The target is a CBS domain-containing protein from Bacillota, and its sequence here may cover just one domain.

Target sequence: MNIAFFLLPKKDVIHLNINSTMRQALERMKYHRYTSVPIIDDDGKYVGVLTEGDLLWKMKNSPELTFMNTQKIPLKDIERHSFNIPVNVDAQMEDLFSYATEQNFVSVVDDNGIFIGIVRRSEIIKYCLNLLNSSHYFPTPKMKDRNSERSLSLT

The site consists of neighbouring helices and an adjoining loop toward the target's C-terminus. The binder is a 64-residue minibinder with three helices.

Starting binder: MDSLEAMFRLVFLQARSPREARQYYRQSIAFLRRLYRDLGILSPREYRAYARAVRRMLREFLRR

This is the structural model for those sequences.
């Protein structure tokens, strides 16, 4: 199944611009209760993910940094430790399974790297449960041709 | 980790009790049997390998 049917589109996803400040990131993540958020540039291209852990380590490693002066810290100066590698919109849901074992969501881009949305782990898991409980919903077509002993010239 | 093994892994992440984990184990084995017997998609070697992986996932859950 193509991932486009499960996409939470960019307009419904809280994200940050790479040119934001640490204060702006803290406020946006706090208000929406997100533990991680996508980052895009001014052209809408996907840059990566910022996590609460990244913010906490920045605070811990910066002795003069307080919650009162975070507006002075560009988002670009915050080291990111999560590599939420995006997938192309042409991907199948089965391609997301391995990503979902490590990530709360999978970021989706077009052929030009433009961020178009995410697929939530919860959606991927629901899809997996449906596969287990349905005999008419199968993995990709390549599984149908694995046995070379099956002939198309059947009698 | 291939897509089929990852699917089973994700399913076990949903288990909140030993009862649910055993239910997911049974569902996963039933799915593998359909792929092997009904659809001919898995070889006997592949079926046994995936069945071992699923049993290992159940064992790991029950030891938490």
């Amino acid at each position: 199944m193509n991932i486009a049917f499960f996409l939470l589109p960019k307009k419904d996803v809280i994200h940050l611009n790479i040119n934001s400040t640490m204060r702006q990131a803290l406020e946006r993540m706090k208000y929406h209760r997100y533990t991680s958020v996508p980052i895009i540039d001014d052209d809408g291209k996907y840059v990566g993910v910022l996590t609460e852990g990244d913010l906490l380590w920045k605070m811990k490693n910066s002795p003069e940094l307080t919650f009162m002066n975070t507006q002075k810290i560009p988002l670009k100066d915050i080291e990111r430790h999560s590599f939420n590698i995006p997938v192309n919109v042409d991907a199948q849901m089965e391609d997301l399974f391995s990503y979902a074992t490590e990530q709360n969501f999978v970021s989706v881009v077009d052929d030009n790297g433009i961020f178009i949305g995410i697929v939530r782990r919860s959606e991927i898991i629901k899809y997996c449960l449906n596969l287990l409980n349905s005999s008419h919903y199968f993995p990709t077509p390549k599984m149908k041709d694995r046995n070379s002993e099956r002939s198309l010239s059947l009698t | 980790m291939d897509s089929l093994e990852a699917m089973f892994r994700l399913v076990f992440l949903q288990a909140r009790s030993p009862r649910e984990a055993r239910q997911y184990y049974r569902q996963s084995i039933a799915f593998l049997r359909r792929l092997y017997r009904d659809l001919g998609i898995l070889s006997p070697r592949e079926y046994r390998a995936y069945a071992r992986a699923v049993r290992r996932m159940l064992r790991e859950f029950l030891r938490r």

Every structure and change in binding described here is computed, not measured. Residues numbered up to 64 are the binder's, and all higher numbers are the target's. Each round begins from the best design so far.

## Round 1

In binder helix 2, Phe31 rests against the target's Leu131 and Leu132, while Leu39 grazes Phe138. What does F31Q/L39F do?

Prediction: Computed binding falls sharply, and the binder cannot be placed reliably. Trading an aromatic ring for a polar amide beside two leucines may be the cause, but the substitutions are not tested separately.

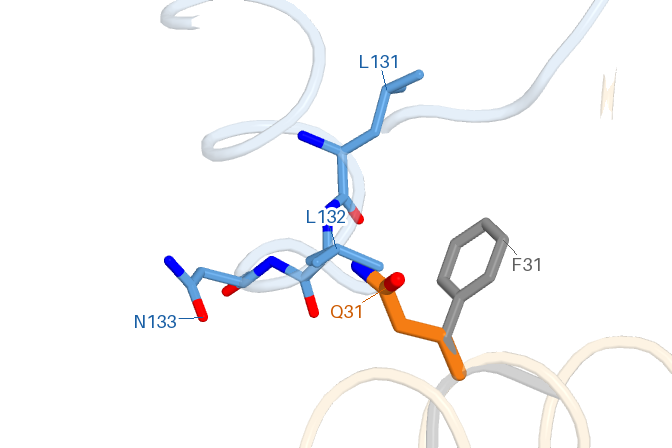
F31Q near the target's Leu131, Leu132 and Asn133, with the old side chain gray, the new one orange and target residues blue. The close-ups each come from a single predicted structure, whose polar contacts are dashed; only those that persist from model to model count as bonds in the text.

## Round 2

Phe8 in binder helix 1 touches the target's Leu132, and Ile41 in a binder loop touches Met143. How does F8K/I41K fare?

Prediction: No dependable binding pose emerges, and computed binding goes far down. Both substitutions put charge beside nonpolar partners, so either could be responsible.

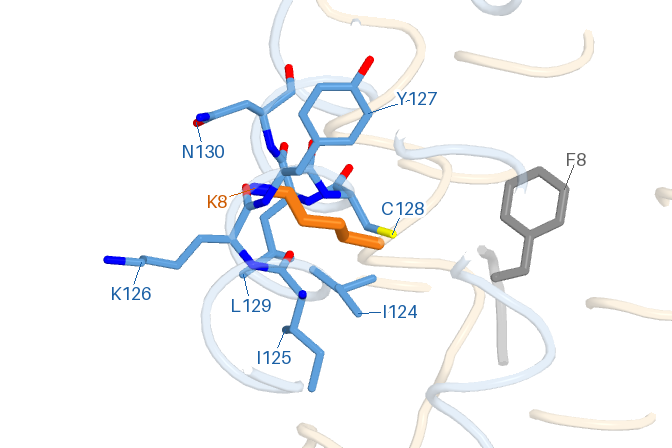
F8K with the target's Ile124 through Asn130.

## Round 3

Neither Asp2, in the binder's opening loop, nor Ala53, in helix 3, touches the target consistently. What follows from D2T/A53L?

Prediction: Computed binding goes up, and both substitutions are kept. The binder shifts, Thr2 meets the target's Asp145 and Leu152, and Arg34 loses its hydrogen bond to the Leu132 backbone. Removing a negative charge near Asp145 may help. Leu53 makes no lasting contact but could stabilize its helix, so the credit stays shared.

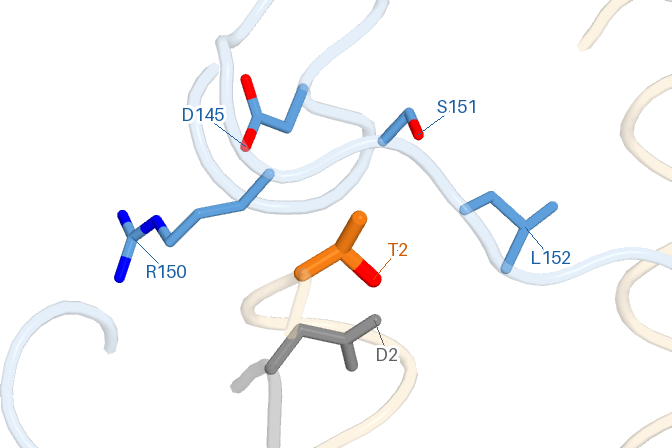
D2T with the target's Asp145, Arg150, Ser151 and Leu152.

## Round 4

Thr2 now lies against the target's Asp145 and Leu152, while Glu46 in helix 3 has no regular partner. What about T2K/E46Y?

Prediction: There is a large drop in computed binding. Neither new residue holds a target contact. The pose moves, separating Gln27 from Leu132 and Leu39 from Phe138. Losing the threonine's packing may contribute, though Tyr46 cannot be ruled out.

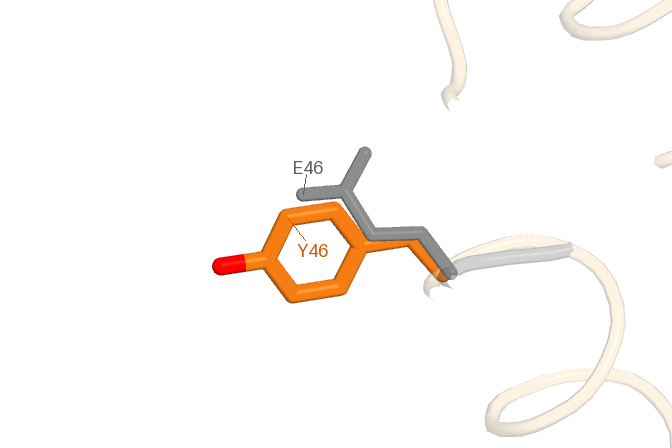
E46Y, with no target residue close enough to draw.

## Round 5

Arg34 in helix 2 hydrogen-bonds to the target's backbone at Leu131 and Ser134. What is the effect of R34F?

Prediction: Computed binding goes down steeply. Phe34 leans on Ser135, the binder moves, and Leu39 leaves Phe138. Arginine can donate hydrogen bonds to carbonyls exposed at a helix end, a role the ring presumably cannot fill.

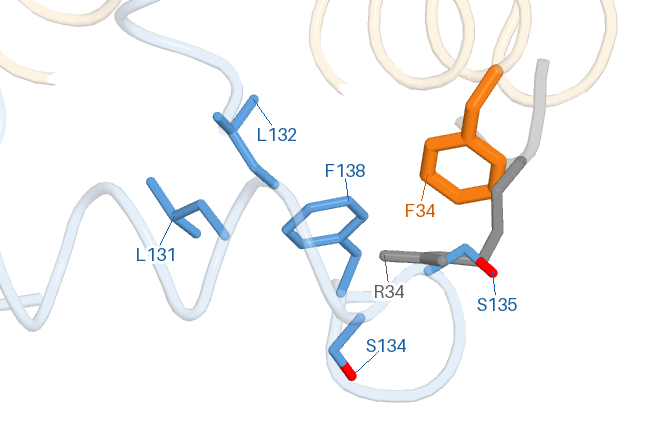
R34F with the target's Leu131, Leu132, Ser134, Ser135 and Phe138.

## Round 6

The binder's Leu39 sits against Phe138 in the target's loop. How does L39Q change things?

Prediction: The substitution raises computed binding and is carried forward. Gln39 packs against Tyr137 and hydrogen-bonds to the Phe138 backbone. Phe31 also reaches Phe138, and Arg34 regains its bond to Leu132. An amide probably suits this spot because the loop offers backbone partners that a leucine side chain cannot use.

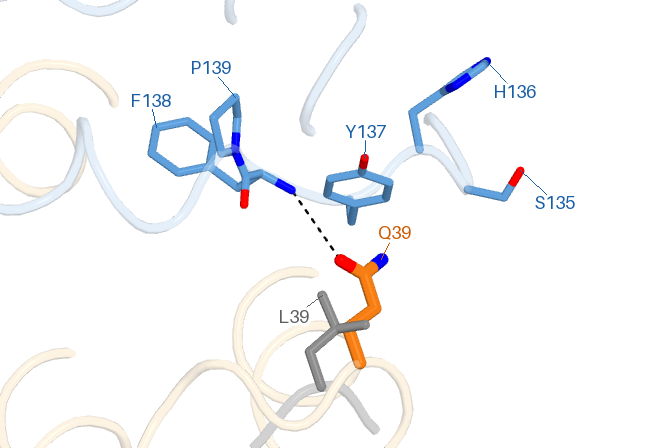
L39Q with the target's Ser135 through Pro139.

## Round 7

In helix 1, Leu4 contacts the target's Phe138, and Leu10 nestles among Phe97, Ala100, Thr101 and Ile125. What happens with L4F/L10F?

Prediction: Computed binding ends up much lower. Phe4 meets Tyr137, while Phe10 leaves Phe97 and reaches Arg121, Ile124 and Cys128. Other contacts form with Tyr137 and Thr101, but the Ser3–Glu94 and Gln27–Asn133 hydrogen bonds vanish, as does Val11's contact with Leu129. One or both rings may be too bulky for helix 1 to sit as before.

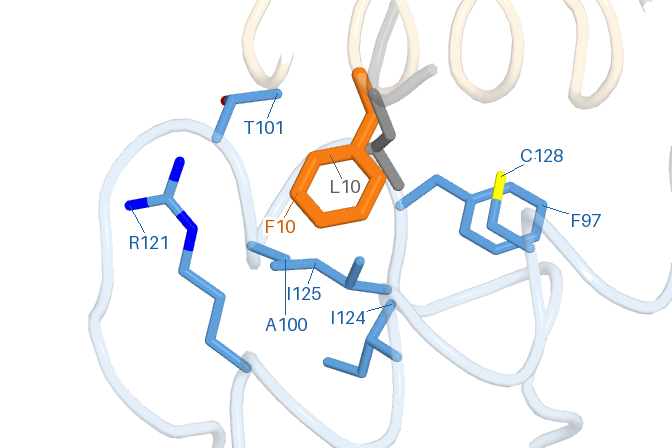
L10F with the target's Phe97, Ala100, Thr101, Arg121, Ile124, Ile125 and Cys128.

## Round 8

Val11 in helix 1 fits against the target's Leu129 and Leu132. Where does V11D lead?

Prediction: Computed binding plunges, leaving the binder's position uncertain. Burying a carboxylate against leucines would strip it of water without supplying a polar partner, which is the likely cost.

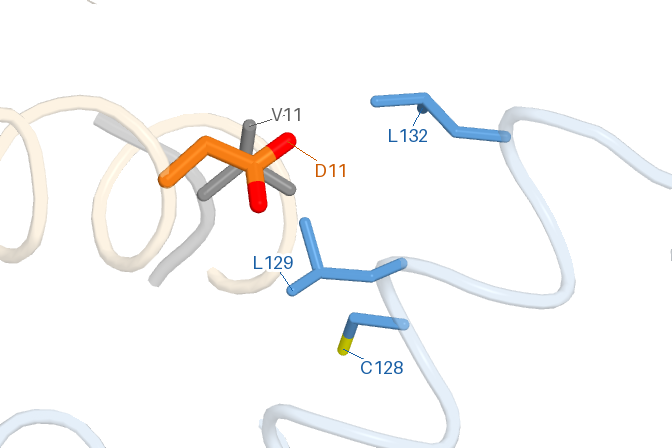
V11D with the target's Cys128, Leu129 and Leu132.

## Round 9

Leu4 touches the target's Phe138, and nearby Met7 spans Phe97, Cys128, Leu131 and Leu132. What does L4W/M7V bring?

Prediction: Computed binding goes down. Trp4 contacts Tyr137 and Met143, but Val7 reaches only Phe97 and Cys128. Despite some added packing elsewhere, the Ser3–Glu94 and Gln27–Asn133 hydrogen bonds disappear. Valine may be too short, although those same bonds were lost in round 7, which also put a ring at position 4.

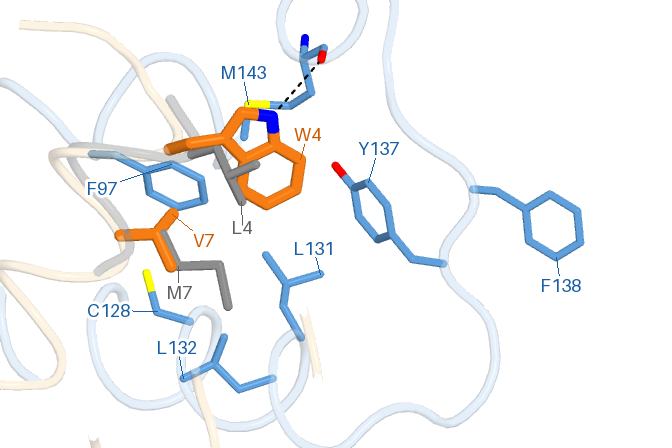
L4W/M7V with the target's Phe97, Cys128, Leu131, Leu132, Tyr137, Phe138 and Met143.

## Round 10

With Gln39 in place, Arg34 bonds to the target's backbone at Leu131, Leu132 and Ser134. How does R34F fare in this setting?

Prediction: Again the fall in computed binding is large. Phe34 touches Ser135 and Phe138, but the pose shifts, taking Met7 away from Leu131 and Leu132, and Phe31 from Phe138. The repeat suggests that arginine's hydrogen bonds help position the binder.

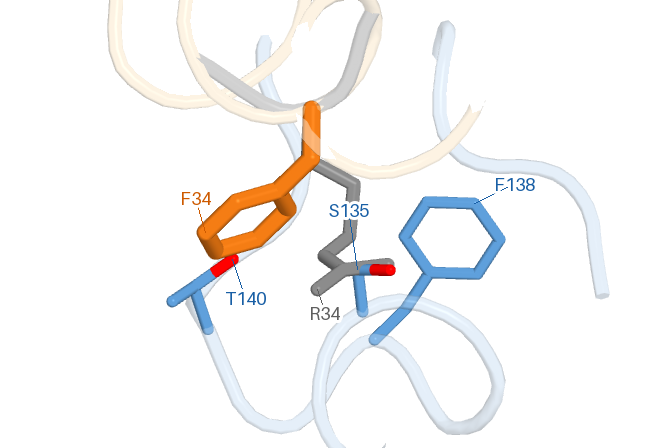
R34F with the target's Ser135, Phe138 and Thr140.

## Round 11

The binder's Leu10 is surrounded by the target's Phe97, Ala100, Thr101 and Ile125. What comes of L10R?

Prediction: The binder finds no convincing placement, and computed binding goes far down. This mostly nonpolar pocket probably cannot accommodate a long, charged side chain.

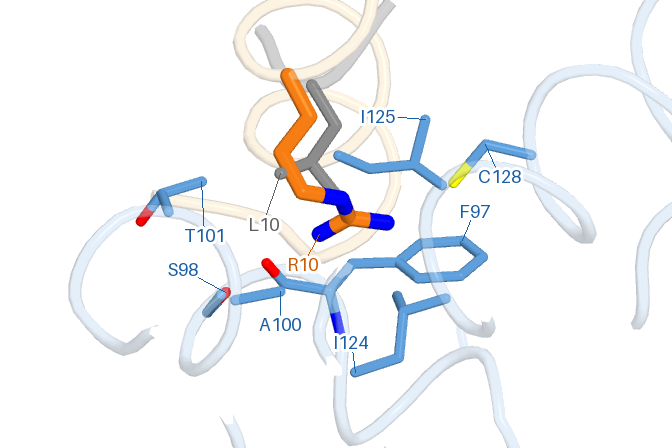
L10R with the target's Phe97, Ala100, Thr101, Ile124, Ile125 and Cys128.

## Round 12

Arg45 in helix 3 has no consistent contact with the target. What does R45K do?

Prediction: Computed binding is about level, and the best design so far stands. Lys45 also lacks a partner, though Arg34 loses its bond to Leu131. Keeping the same charge outside the interface plausibly changes little.

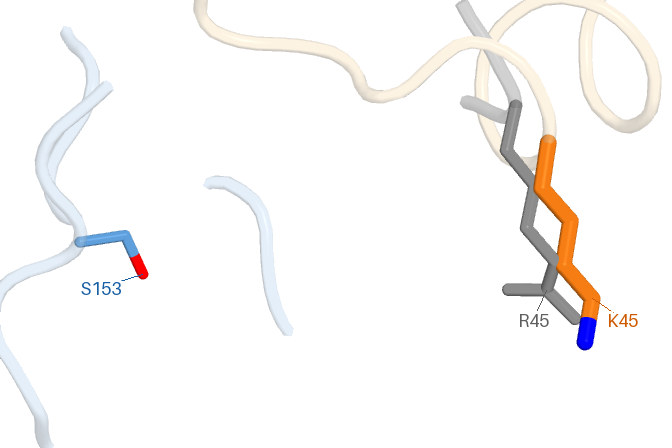
R45K with the target's Ser153.

## Round 13

The binder's Met7 stretches across the target's Phe97, Cys128, Leu131 and Leu132. What is expected of M7R?

Prediction: Computed binding drops heavily, with no trustworthy pose. Arginine has the reach, but its charged tip probably suits this oily surface poorly. Together with round 9, this suggests that both length and nonpolar character matter here.

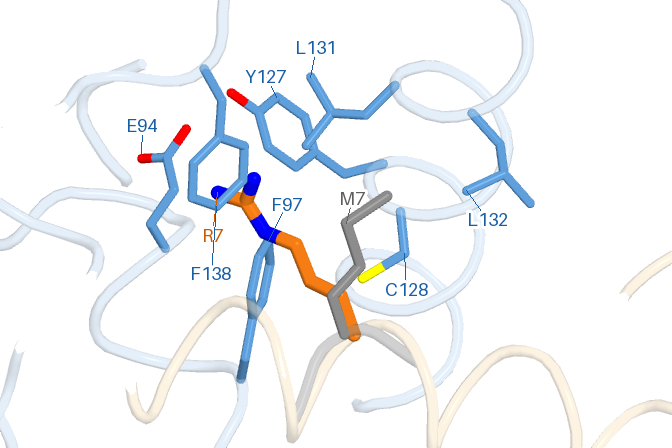
M7R with the target's Glu94, Phe97, Cys128, Leu131 and Leu132.

## Round 14

Arg52 in helix 3 just brushes the target's Thr155. How does R52H compare?

Prediction: Computed binding hardly moves, so the substitution is not kept. His52 has no lasting target contact, suggesting that the original touch contributes little.

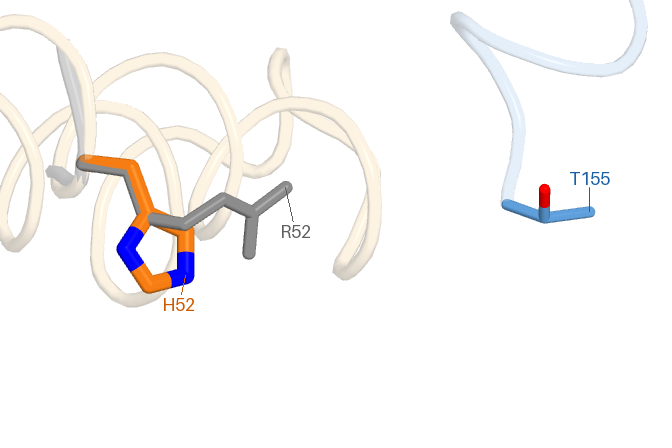
R52H with the target's Thr155.

## Round 15

The binder's Glu46 still has no regular partner on the target. What follows from E46I?

Prediction: Computed binding stays roughly the same, and Glu46 remains. Ile46 packs against Met143, but the backbone hydrogen bonds from Arg34 to Leu131 and from Gln39 to Phe138 are lost. The gain and losses may cancel.

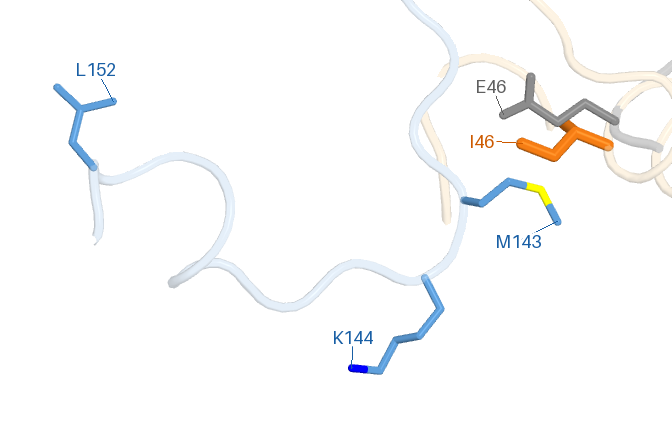
E46I with the target's Met143, Lys144 and Leu152.

## Round 16

Ile41, in the binder loop after helix 2, only skims the target's Thr140. What happens with I41Y?

Prediction: Computed binding goes up, making this the best design so far. Tyr41 lies along Pro139, Thr140, Met143 and Lys144. It hydrogen-bonds to the backbone of Thr140 and Lys144, and its own backbone also bonds to Lys144. Thr2 and Ser3 gain contacts along Met143 to Asp145, while Phe31, Arg34 and Gln39 each give one up. A broad ring with a polar hydroxyl seems well matched to this mixed surface.

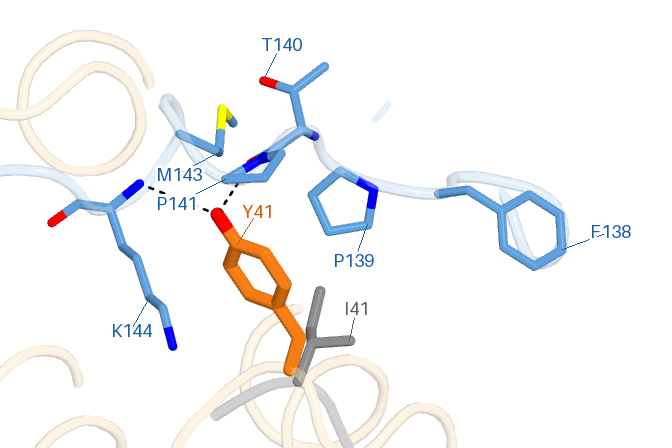
I41Y with the target's Phe138 through Pro141, Met143 and Lys144.

## Round 17

Leu4 now packs against the target's Met143 and shares a backbone hydrogen bond with it, while Tyr41 grips Pro139, Thr140, Met143 and Lys144. What does L4Y/Y41I do?

Prediction: Computed binding goes down a long way. Tyr4 touches Phe138 and Met143 without that backbone bond, and Ile41 holds no contact. Thr2 leaves Lys144 and Asp145, and Ser3 loses its backbone bond to Met143. Undoing round 16 probably explains part of the decline, and Tyr4 may add to it.

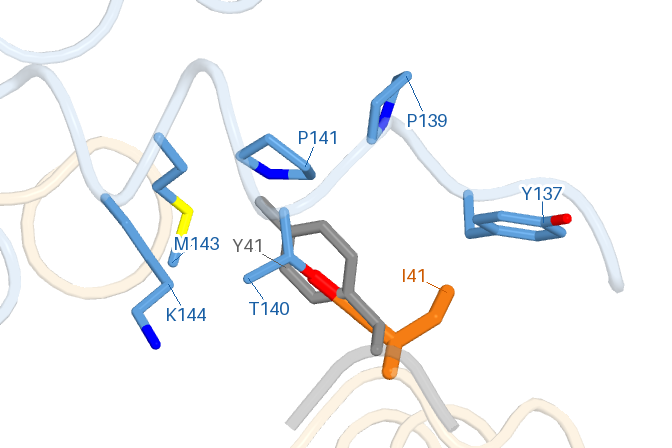
Y41I with the target's Tyr137, Pro139, Thr140, Pro141, Met143 and Lys144.

## Round 18

Ala49 in helix 3 rests on the target's Leu152. How does A49R fare?

Prediction: The substitution lowers computed binding. Arg49 finds no stable partner, and the binder shifts. Leu35 gains Tyr137, but Thr2 loses Lys144 and Asp145, and Ser3's backbone bond to Met143 breaks. A small nonpolar residue probably allows a closer approach here.

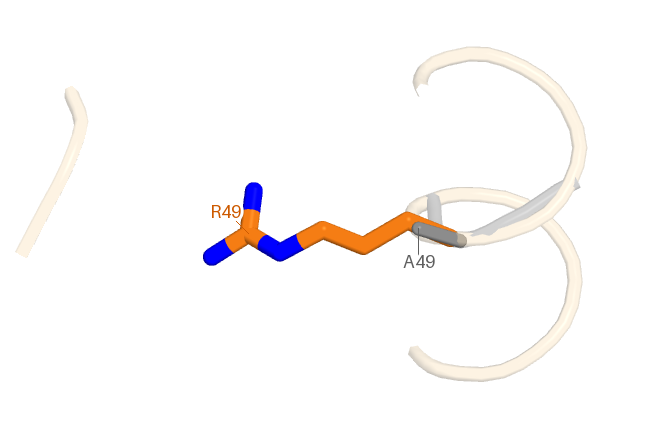
A49R, with no target residue close enough to draw.

## What this target wants

The best design overall comes from round 16 and carries D2T/L39Q/I41Y/A53L. Its computed binding is far above that of the starting binder, and its interface is predicted with confidence.

Final binder: MTSLEAMFRLVFLQARSPREARQYYRQSIAFLRRLYRDQGYLSPREYRAYARLVRRMLREFLRR

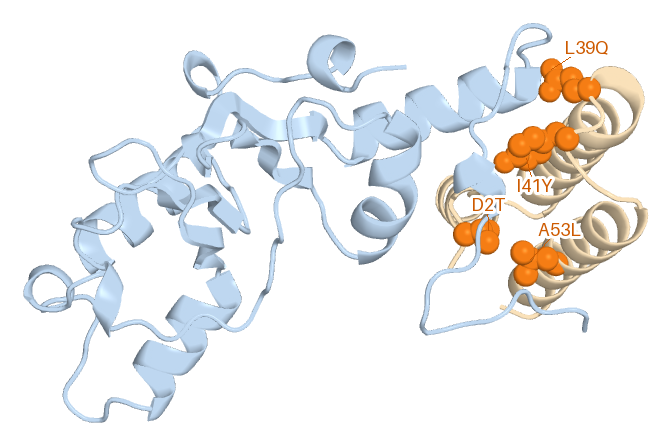
The final complex, with the target pale blue, the binder pale orange and the side chains of D2T/L39Q/I41Y/A53L as orange spheres.

Against the target's helices, the predictions favor a nonpolar core of the binder's Met7, Leu10 and Val11, covering Phe97, Ile125, Cys128, Leu129, Leu131 and Leu132. Charge at any of these three binder positions is strongly disfavored. Phe31 extends this core, although the evidence for keeping it comes only from a paired substitution.

Along the target's loop, they favor side chains that can hydrogen-bond to backbone: arginine at 34, glutamine at 39 and tyrosine at 41. In the final model these bond to Leu132 and Ser134, to Tyr137, and to Thr140 and Lys144, respectively. Thr2, Ser3 and Leu4 hold the Met143 to Asp145 stretch, Glu46 forms a salt bridge with Lys144, and small Ala49 fits against Leu152.

The predictions argue against phenylalanine at 34 and arginine at 49. Aromatic rings at 4 also warrant caution, since every variant carrying one has lower computed binding, though always alongside another substitution. Positions 45 and 52 tolerate the replacements tried.